# Editing a minibinder against a Lentzea anti-sigma factor antagonist

The target is an anti-sigma factor antagonist from Lentzea.

Target sequence: MNDQYNGALDVLTTQLVEDAGVVVVVLTGEVDMVTERSPLAKAVEALERAPAGLVIDLQGVTFFGSSGMALLLTVQQDAQQRGVPFAVVAAHHAVLAPLAMTGTDVLLPLFANLPDALAAVRATPAVPPQQRR

Starting binder sequence: SRALTEAERREINRRFAPLAMPPDPDDPAKRREIEELIEELEAQAANPANAEEAEDLRFLVRFLRSQLKDMDLLQRDPELRREYDRLMERLQ

Folding the sequences together gives this model.
Amino acid sequence: MNDQYNGALDVLTTQLVEDAGVVVVVLTGEVDMVTERSPLAKAVEALERAPAGLVIDLQGVTFFGSSGMALLLTVQQDAQQRGVPFAVVAAHHAVLAPLAMTGTDVLLPLFANLPDALAAVRATPAVPPQQRR
Amino acid sequence: SRALTEAERREINRRFAPLAMPPDPDDPAKRREIEELIEELEAQAANPANAEEAEDLRFLVRFLRSQLKDMDLLQRDPELRREYDRLMERLQ
């Protein structure tokens, strides 16, 4: 019974909320190679609708593996290609320490709280994906 | 006081930057590197001289142990391995 406890419960939950055209993807729990599939799919789906901005909120994340860093970089790349302003909220040590150690923190638009991330995203108007004449 | 100098941060980033991506499950040299780093960080965390950094060091150890777990999982799960291979191609 106890040996399957974690297998019977959601290890990571993903909630999408919208704030004035900005989509916020809120993650709660542990991000690893298995659990990250759902938030990646949801973030890509949101970007396809050309939102005013996208924020990944990691404040509820208690473990953050290297696959989580790959997730963030992938979503950032997609957002940039679509001209969607992007930000990440990270305040928990479990997220900040791996990001700082690997130097990945300098590659991401990190904010300590959601209000600051939203303000940054709104200050950068959405730009259509590389439209050239 | 500041925890790290710019030079110290660059050295840490140089050493750990390759670990920002999920490790190749079939690379025994990478596994050894991760195991050696875990031992080193655990020793640093146990050293009383590093008491202020101990919690950070233990979080990093959890991160590295997760990489070993991911390598084991990729070796046992062919579907997850195919998704991993696609992701790694995309990020290159």

Every structure and outcome here reflects how a prediction model sees the interface, and none is a laboratory measurement.

## Mutant 1: aspartate 70 to tryptophan

With the starting design as the baseline, the first edit changes aspartate 70 to tryptophan in the binder's third helix, where Asp70 rests against the target's Met33.

The mutant is strongly disfavored by the calculation, which can no longer place the binder with confidence. Tryptophan often pairs well with methionine, but so large a ring may be hard to fit into these surroundings.

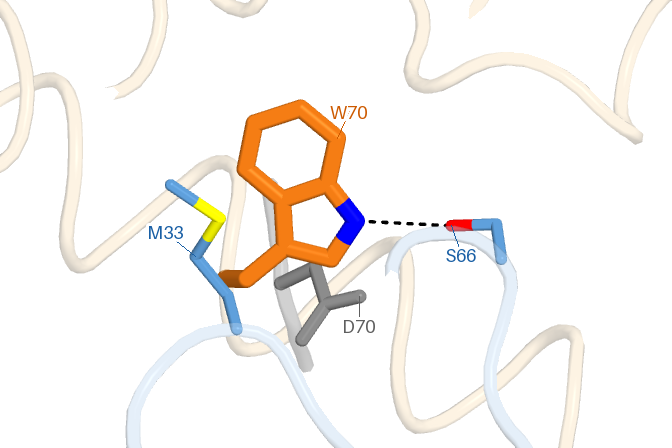
Aspartate 70 to tryptophan beside the target's Met33 and Ser66, with the old side chain gray, the new one orange and target residues blue. Only one of the repeated predictions is pictured each time, with dashes for its possible hydrogen bonds; a bond that most other predictions lack is treated as absent in the text.

## Mutant 2: lysine 30 to leucine

Changing lysine 30 to leucine alters a spot in the binder's second helix that has no lasting contact with the target.

The calculation favors this edit, and it joins the baseline. Leu30 also stays off the target, although the binder's Pro22 gains contact with the target's Ala70. Any benefit is probably indirect, and the contacts do not establish its cause.

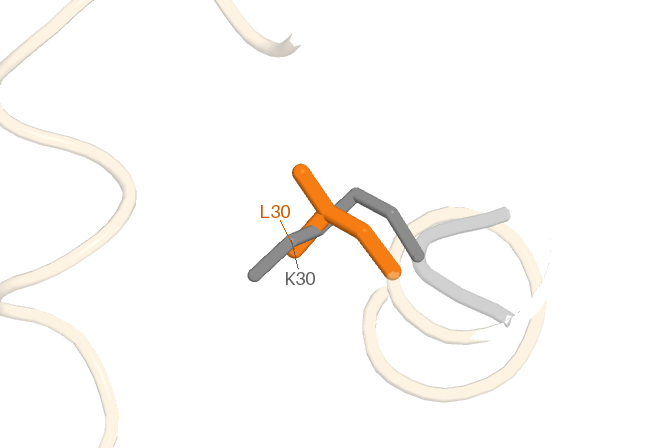
Lysine 30 to leucine, with no target residue near enough to show.

## Mutant 3: positions 12, 19 and 21

This mutant changes isoleucine 12 to valine and leucine 19 to isoleucine in the first helix, plus methionine 21 to glycine in the following loop. Ile12 sits against the target's Met101, Leu19 grazes its Ser66, Met69 and Thr102, and Met21 leans on its Ala70.

Together, the edits are heavily disfavored. Val12 loses steady contact, Ile19 only brushes the area around the target's Leu73 and Thr102, and Gly21 skims its Ser66. The binder's Phe16 also comes away from the target's Met101 and Thr102. Looser packing along the first helix is a plausible cause, though no single edit can be blamed.

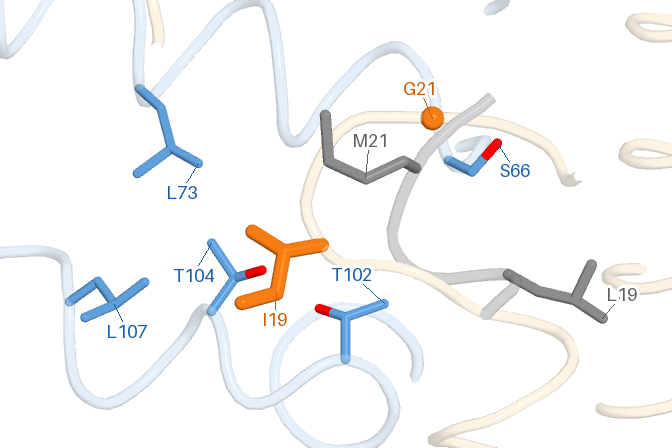
Leucine 19 to isoleucine and methionine 21 to glycine near the target's Ser66, Leu73 and Thr102, with the old binder overlaid on the new pose.

## Mutant 4: leucine 91 to serine

In the binder's fourth helix, Leu91 nestles against the target's Ala70, Leu73 and Thr74. The edit takes leucine 91 to serine.

It is disfavored by the calculation, so leucine stays. Ser91 keeps no steady contact, probably because a short polar side chain cannot cover this largely nonpolar stretch of helix.

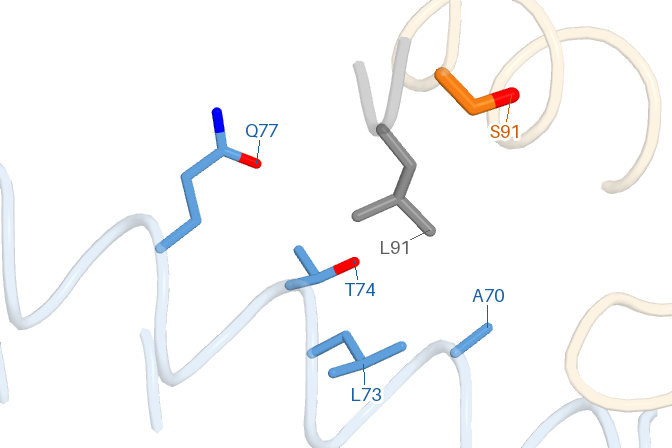
Leucine 91 to serine, facing the target's Ala70, Leu73, Thr74 and Gln77.

## Mutant 5: alanine 20 to glycine

Changing alanine 20 to glycine removes a methyl group from the first helix. Ala20 lightly touches the target's Ser66, Met69, Ala70, Thr102 and Thr104.

The calculation disfavors the mutant by a wide margin. Gly20 makes a backbone hydrogen bond to the target's Ser66, but the binder's Pro22 loses its packing there, and its Phe16 leaves the target's Met101 and Thr102. Glycine's flexibility may unsettle the helix that positions these neighbors.

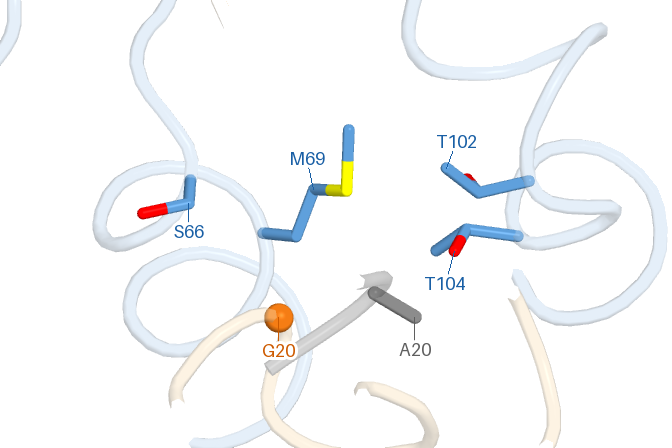
Alanine 20 to glycine among the target's Ser66, Met69, Thr102 and Thr104.

## Mutant 6: positions 16, 17 and 83

Here phenylalanine 16 to tyrosine and alanine 17 to leucine, in the first helix, accompany glutamate 83 to aspartate in the fourth. Phe16 lies against the target's Met101 and Thr102, Ala17 grazes that threonine, and Glu83 forms a salt bridge with the target's Arg37.

This combination is strongly disfavored. Asp83 keeps the salt bridge and Leu17 the faint touch, but Tyr16 has no steady contact, and the binder's Ile12 loses the target's Met101. Tyrosine's hydroxyl may suit that nonpolar surface poorly, although the other edits could contribute.

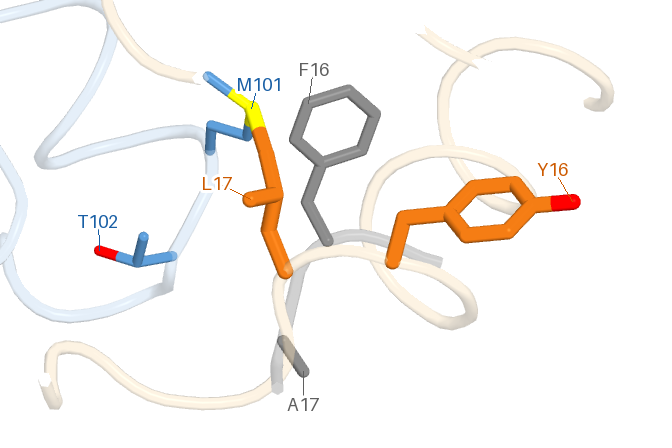
Phenylalanine 16 to tyrosine and alanine 17 to leucine by the target's Met101 and Thr102, with the old binder overlaid on the new pose.

## Mutant 7: alanine 20 to valine

The edit of alanine 20 to valine enlarges the first-helix residue that skims the target around Met69 and Thr102.

Valine is sharply disfavored by the calculation. It presses against the target's Thr102, while the binder's Phe16 and Phe63 both lose the target's Met101. A branched side chain may wedge the surfaces apart, gaining local contact at its neighbors' expense.

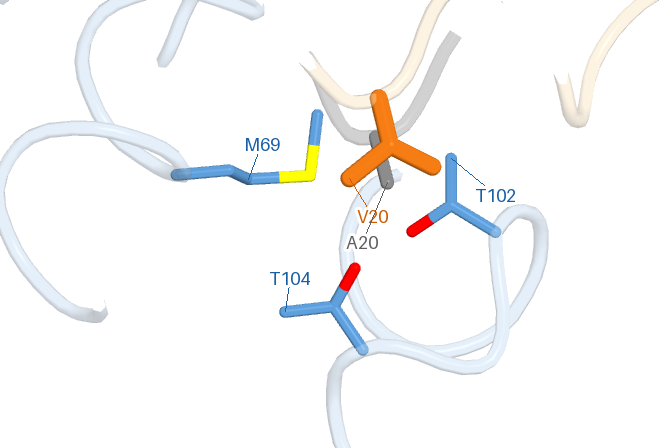
Alanine 20 to valine near the target's Met69, Thr102 and Thr104.

## Mutant 8: phenylalanine 63 to aspartate

The binder's Phe63, in the third helix, settles among the target's Gly65, Ser66, Met69, Pro98 and Met101. This mutant changes phenylalanine 63 to aspartate.

The calculation strongly disfavors it and finds no reliable arrangement for the complex. A small charged group would likely leave this hydrophobic site unfilled while being costly to shield from water.

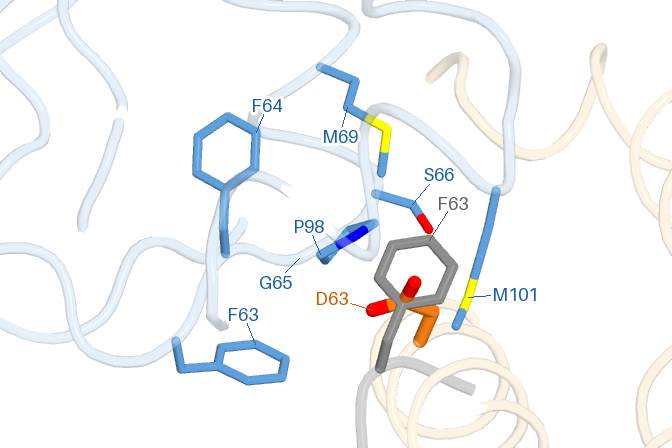
The binder's phenylalanine 63 to aspartate, with target residues including Gly65, Ser66, Met69, Pro98 and Met101.

## Mutant 9: positions 59, 70 and 91

The edits are phenylalanine 59 to leucine and aspartate 70 to tryptophan in the third helix, and leucine 91 to tyrosine in the fourth. Phe59 contacts the target's His93 and Ala94, Asp70 its Met33, and Leu91 its Ala70, Leu73 and Thr74.

The set is disfavored, and the baseline stands. Leu59 keeps the same partners, and Tyr91 hydrogen bonds to the target's Thr74 and Ala70 backbone. Trp70 lies against the target's Met33, which the binder's Leu74 loses. Tryptophan can therefore fit in this company, but perhaps only by crowding out a neighbor.

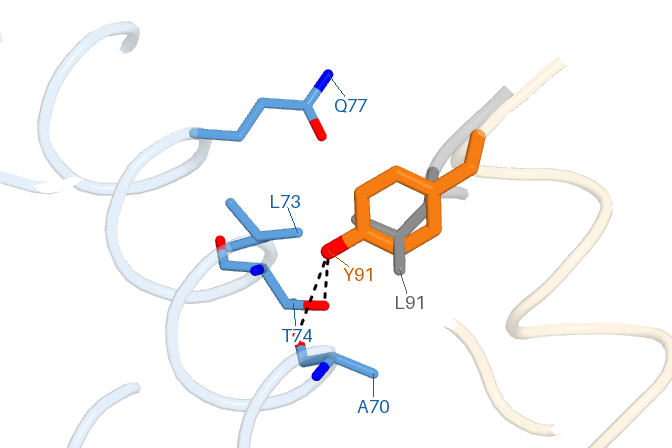
Leucine 91 to tyrosine beside the target's Ala70, Leu73, Thr74 and Gln77.

## Mutant 10: positions 18, 21 and 56

This mutant combines proline 18 to alanine in the first helix, methionine 21 to glycine in the loop, and aspartate 56 to glutamate in the third helix. Pro18 has no steady target partner, Met21 rests on the target's Ala70, and Asp56 hydrogen bonds to its His93.

The result is favored by the calculation, and all three edits enter the baseline. Glu56 keeps the hydrogen bond, and Gly21 grazes the target's Ser66. The binder's Asn13, Phe59 and Tyr84 gain packing against the target's Met101, Ala97 and Met33 respectively, while the binder's Ile12, Phe16 and Pro22 lose some.

Removing proline may steady the helix, and glutamate's reach may suit the histidine, but neither edit is tested alone. Gly21 also appears in mutant 3, a reminder that a disfavored group can contain a tolerable edit.

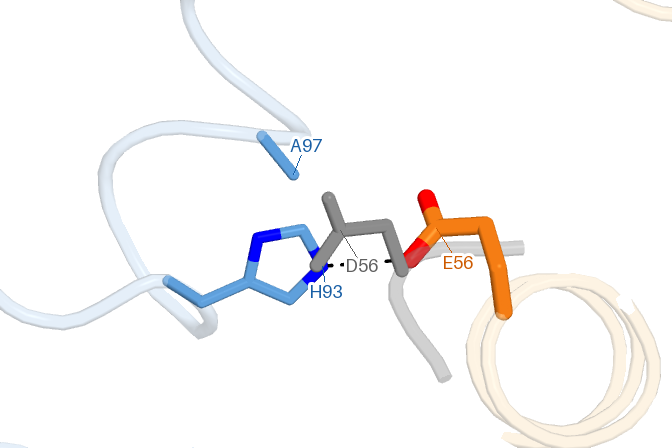
Aspartate 56 to glutamate next to the target's His93 and Ala97.

## Mutant 11: positions 20, 56 and 83

Next come alanine 20 to leucine, glutamate 56 to asparagine and glutamate 83 to aspartate, in the first, third and fourth helices. Ala20 brushes the target's Ser66, Met69 and Thr102, Glu56 hydrogen bonds to its His93, and Glu83 pairs with its Arg37.

The calculation heavily disfavors this trio. Leu20 presses on the target's Thr102 and Asp83 retains the salt bridge, but Asn56 hardly reaches the histidine. The binder's Gln67 also loses its hydrogen bond to the target's Ser66. Crowding at position 20 would fit the valine result, though the lost bond at 56 may matter too.

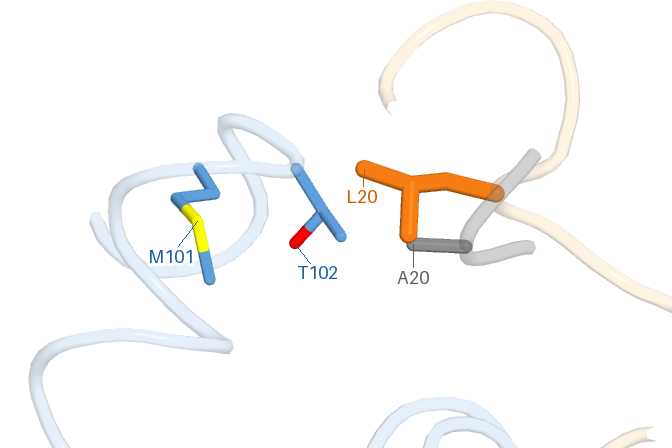
Alanine 20 to leucine by the target's Met101 and Thr102.

## Mutant 12: positions 62, 70 and 74

The third helix takes three edits: arginine 62 to valine, aspartate 70 to phenylalanine and leucine 74 to alanine. Arg62 lightly touches the target's Thr62 and Phe63, while the other two residues sit against its Met33.

Strongly disfavored by the calculation, this mutant yields no dependable placement on the target. Its contacts cannot be read, but bulk at 70 and lost packing at 74 are both plausible liabilities.

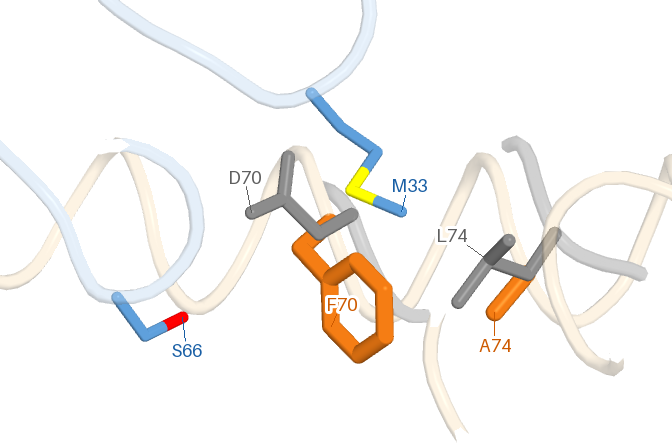
Aspartate 70 to phenylalanine and leucine 74 to alanine near the target's Met33 and Ser66.

## Mutant 13: arginine 90 to tyrosine

In the binder's fourth helix, Arg90 forms a salt bridge with the target's Asp78 and a backbone hydrogen bond to its Gln77. The edit changes arginine 90 to tyrosine.

Tyrosine is favored by the calculation and is carried into the baseline. It keeps the backbone bond, lies along the target's Thr74, Gln77 and Gln81, and hydrogen bonds to that Gln81 and to the backbone of the target's Asp78. A broad ring with a polar tip seems to suit this polar helix face well enough to outweigh the lost salt bridge.

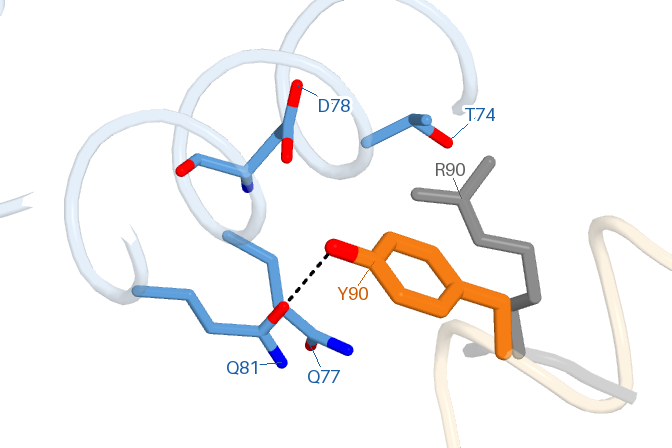
Arginine 90 to tyrosine alongside the target's Thr74, Gln77, Asp78 and Gln81.

## Mutant 14: lysine 69 to arginine

Changing lysine 69 to arginine preserves a positive charge in the third helix, where Lys69 just reaches the target's Asp32.

The calculation is essentially indifferent, so lysine remains. Arg69 makes no lasting contact, suggesting that a nearby opposite charge is not enough to secure a salt bridge.

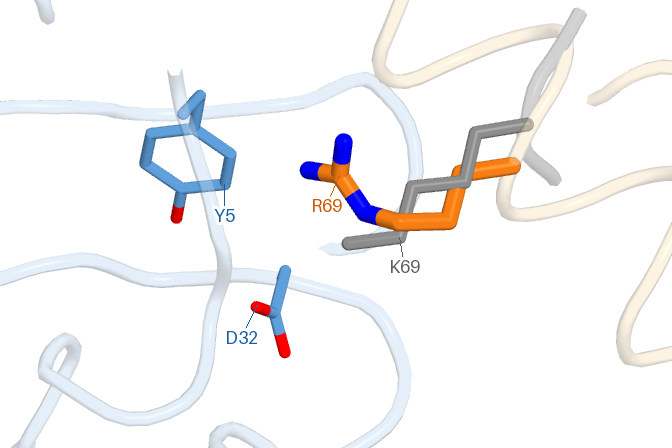
Lysine 69 to arginine with the target's Tyr5 and Asp32.

## Mutant 15: valine 61 to isoleucine

The edit of valine 61 to isoleucine adds a carbon to a third-helix residue with no steady target contact.

It is neither favored nor disfavored, and is not kept. Ile61 also stays clear of the target, so the binder probably just absorbs the extra bulk.

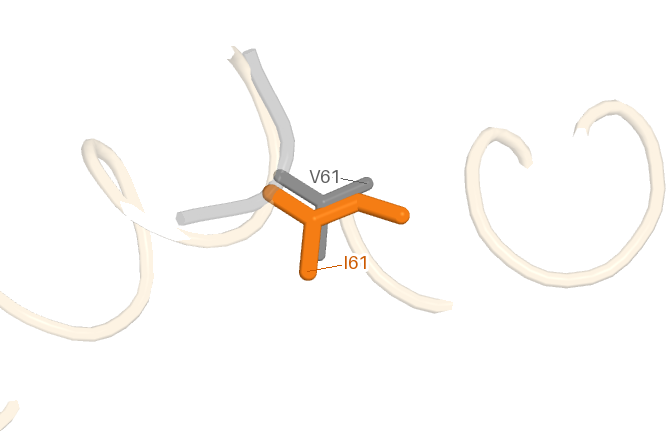
Valine 61 to isoleucine, with no target residue close enough to draw.

## Mutant 16: positions 44, 61 and 69

Glutamine 44 to glutamate, in the second helix, now joins valine 61 to isoleucine and lysine 69 to arginine. Of the old residues, only Lys69 reaches the target, faintly, at Asp32.

The outcome is about level with the baseline, which stays. Arg69 grazes the same aspartate, and Glu44 and Ile61 find no steady target partner, so the interface apparently changes little.

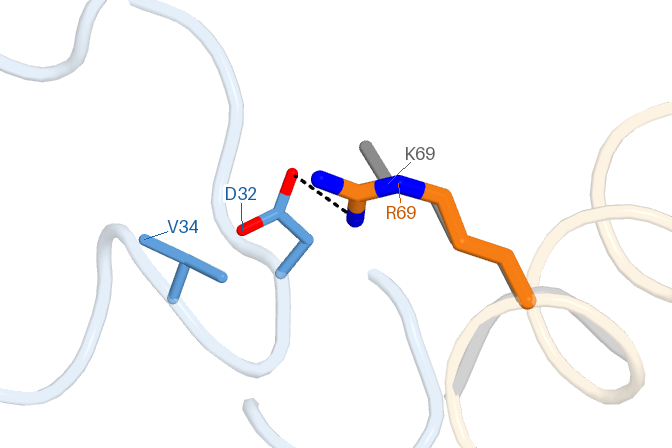
Lysine 69 to arginine near the target's Asp32 and Val34.

## Mutant 17: glutamate 53 to tyrosine

This edit changes glutamate 53 to tyrosine at a third-helix position that does not engage the target.

The calculation shows no real preference, and glutamate stays. Unlike Tyr90, the binder's Tyr53 finds no target surface to lie on, which likely explains the neutral result.

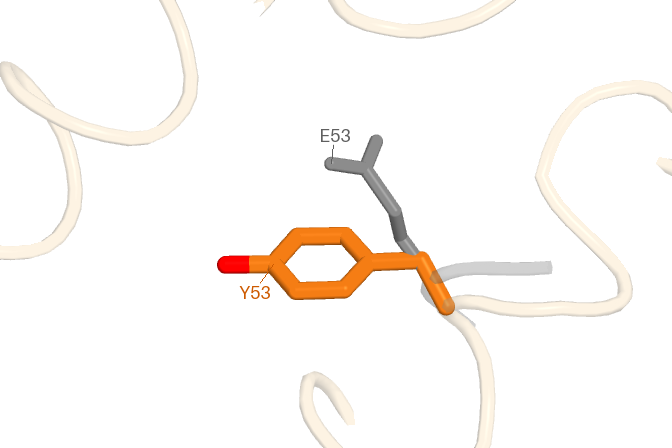
Glutamate 53 to tyrosine, with no target residue within drawing range.

## Mutant 18: glutamate 89 to aspartate

Changing glutamate 89 to aspartate shortens a fourth-helix side chain that lacks steady target contact.

The edit comes out roughly neutral and is not adopted. Asp89 keeps the charge and remains off the target, so length seems to matter little here.

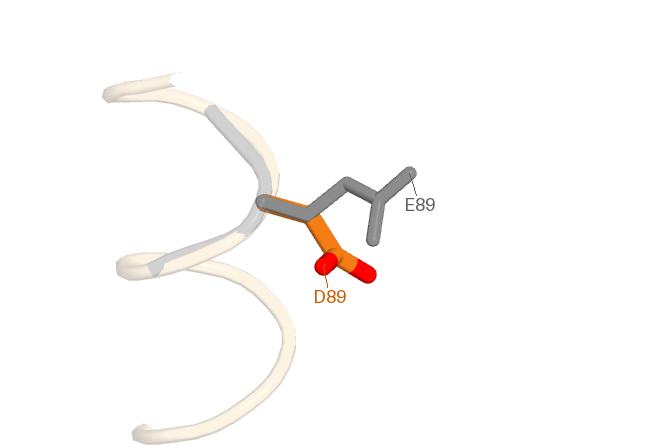
Glutamate 89 to aspartate, with no target residue nearby to show.

## The resulting design

The best design is mutant 13, which the calculation strongly favors over the start and models with a confident interface. It carries proline 18 to alanine, methionine 21 to glycine, lysine 30 to leucine, aspartate 56 to glutamate and arginine 90 to tyrosine.

Final binder sequence: SRALTEAERREINRRFAALAGPPDPDDPALRREIEELIEELEAQAANPANAEEAEELRFLVRFLRSQLKDMDLLQRDPELRREYDRLMEYLQ

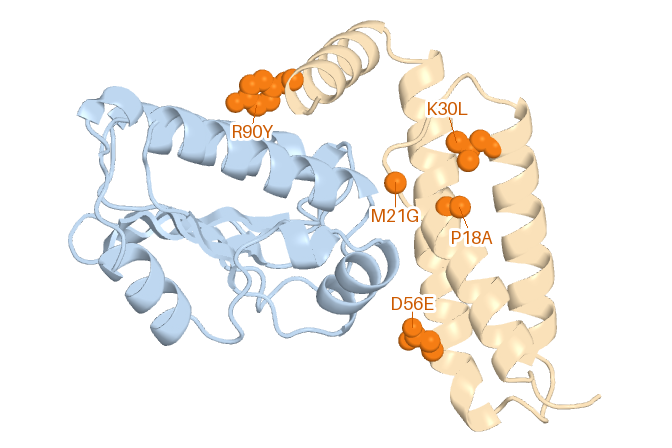
The whole final complex, with the target pale blue, the binder pale orange and side chains that differ from the start as orange spheres.

## What this target wants from a binder

The predictions favor hydrophobic cover for the target's Met69, Ala94, Ala97, Pro98 and Met101. The binder supplies it with an aromatic ring at 63, supported by Phe16, Phe59 and Leu60. Nearby, position 20 does best as alanine among the residues tried, apparently needing something small that still supports a helix.

Around that core, the modelled binder uses Glu56 to hydrogen bond to the target's His93, Gln67 to bond to its Ser66, and Arg62 to pair with its Glu30. The binder's Asp70, Leu74, Leu80 and Tyr84 gather around the target's Met33. Along the target helix from Ala70 to Gln81, the predictions favor a nonpolar leucine at binder position 91 and, at 90, a tyrosine that both packs and hydrogen bonds.

They argue against aspartate at binder position 63, serine at 91, glycine or larger side chains at 20, and probably bulky rings at 70. Above all, they favor preserving the existing packing, since several disfavored mutants gain a contact at the edited residue while their neighbors lose theirs.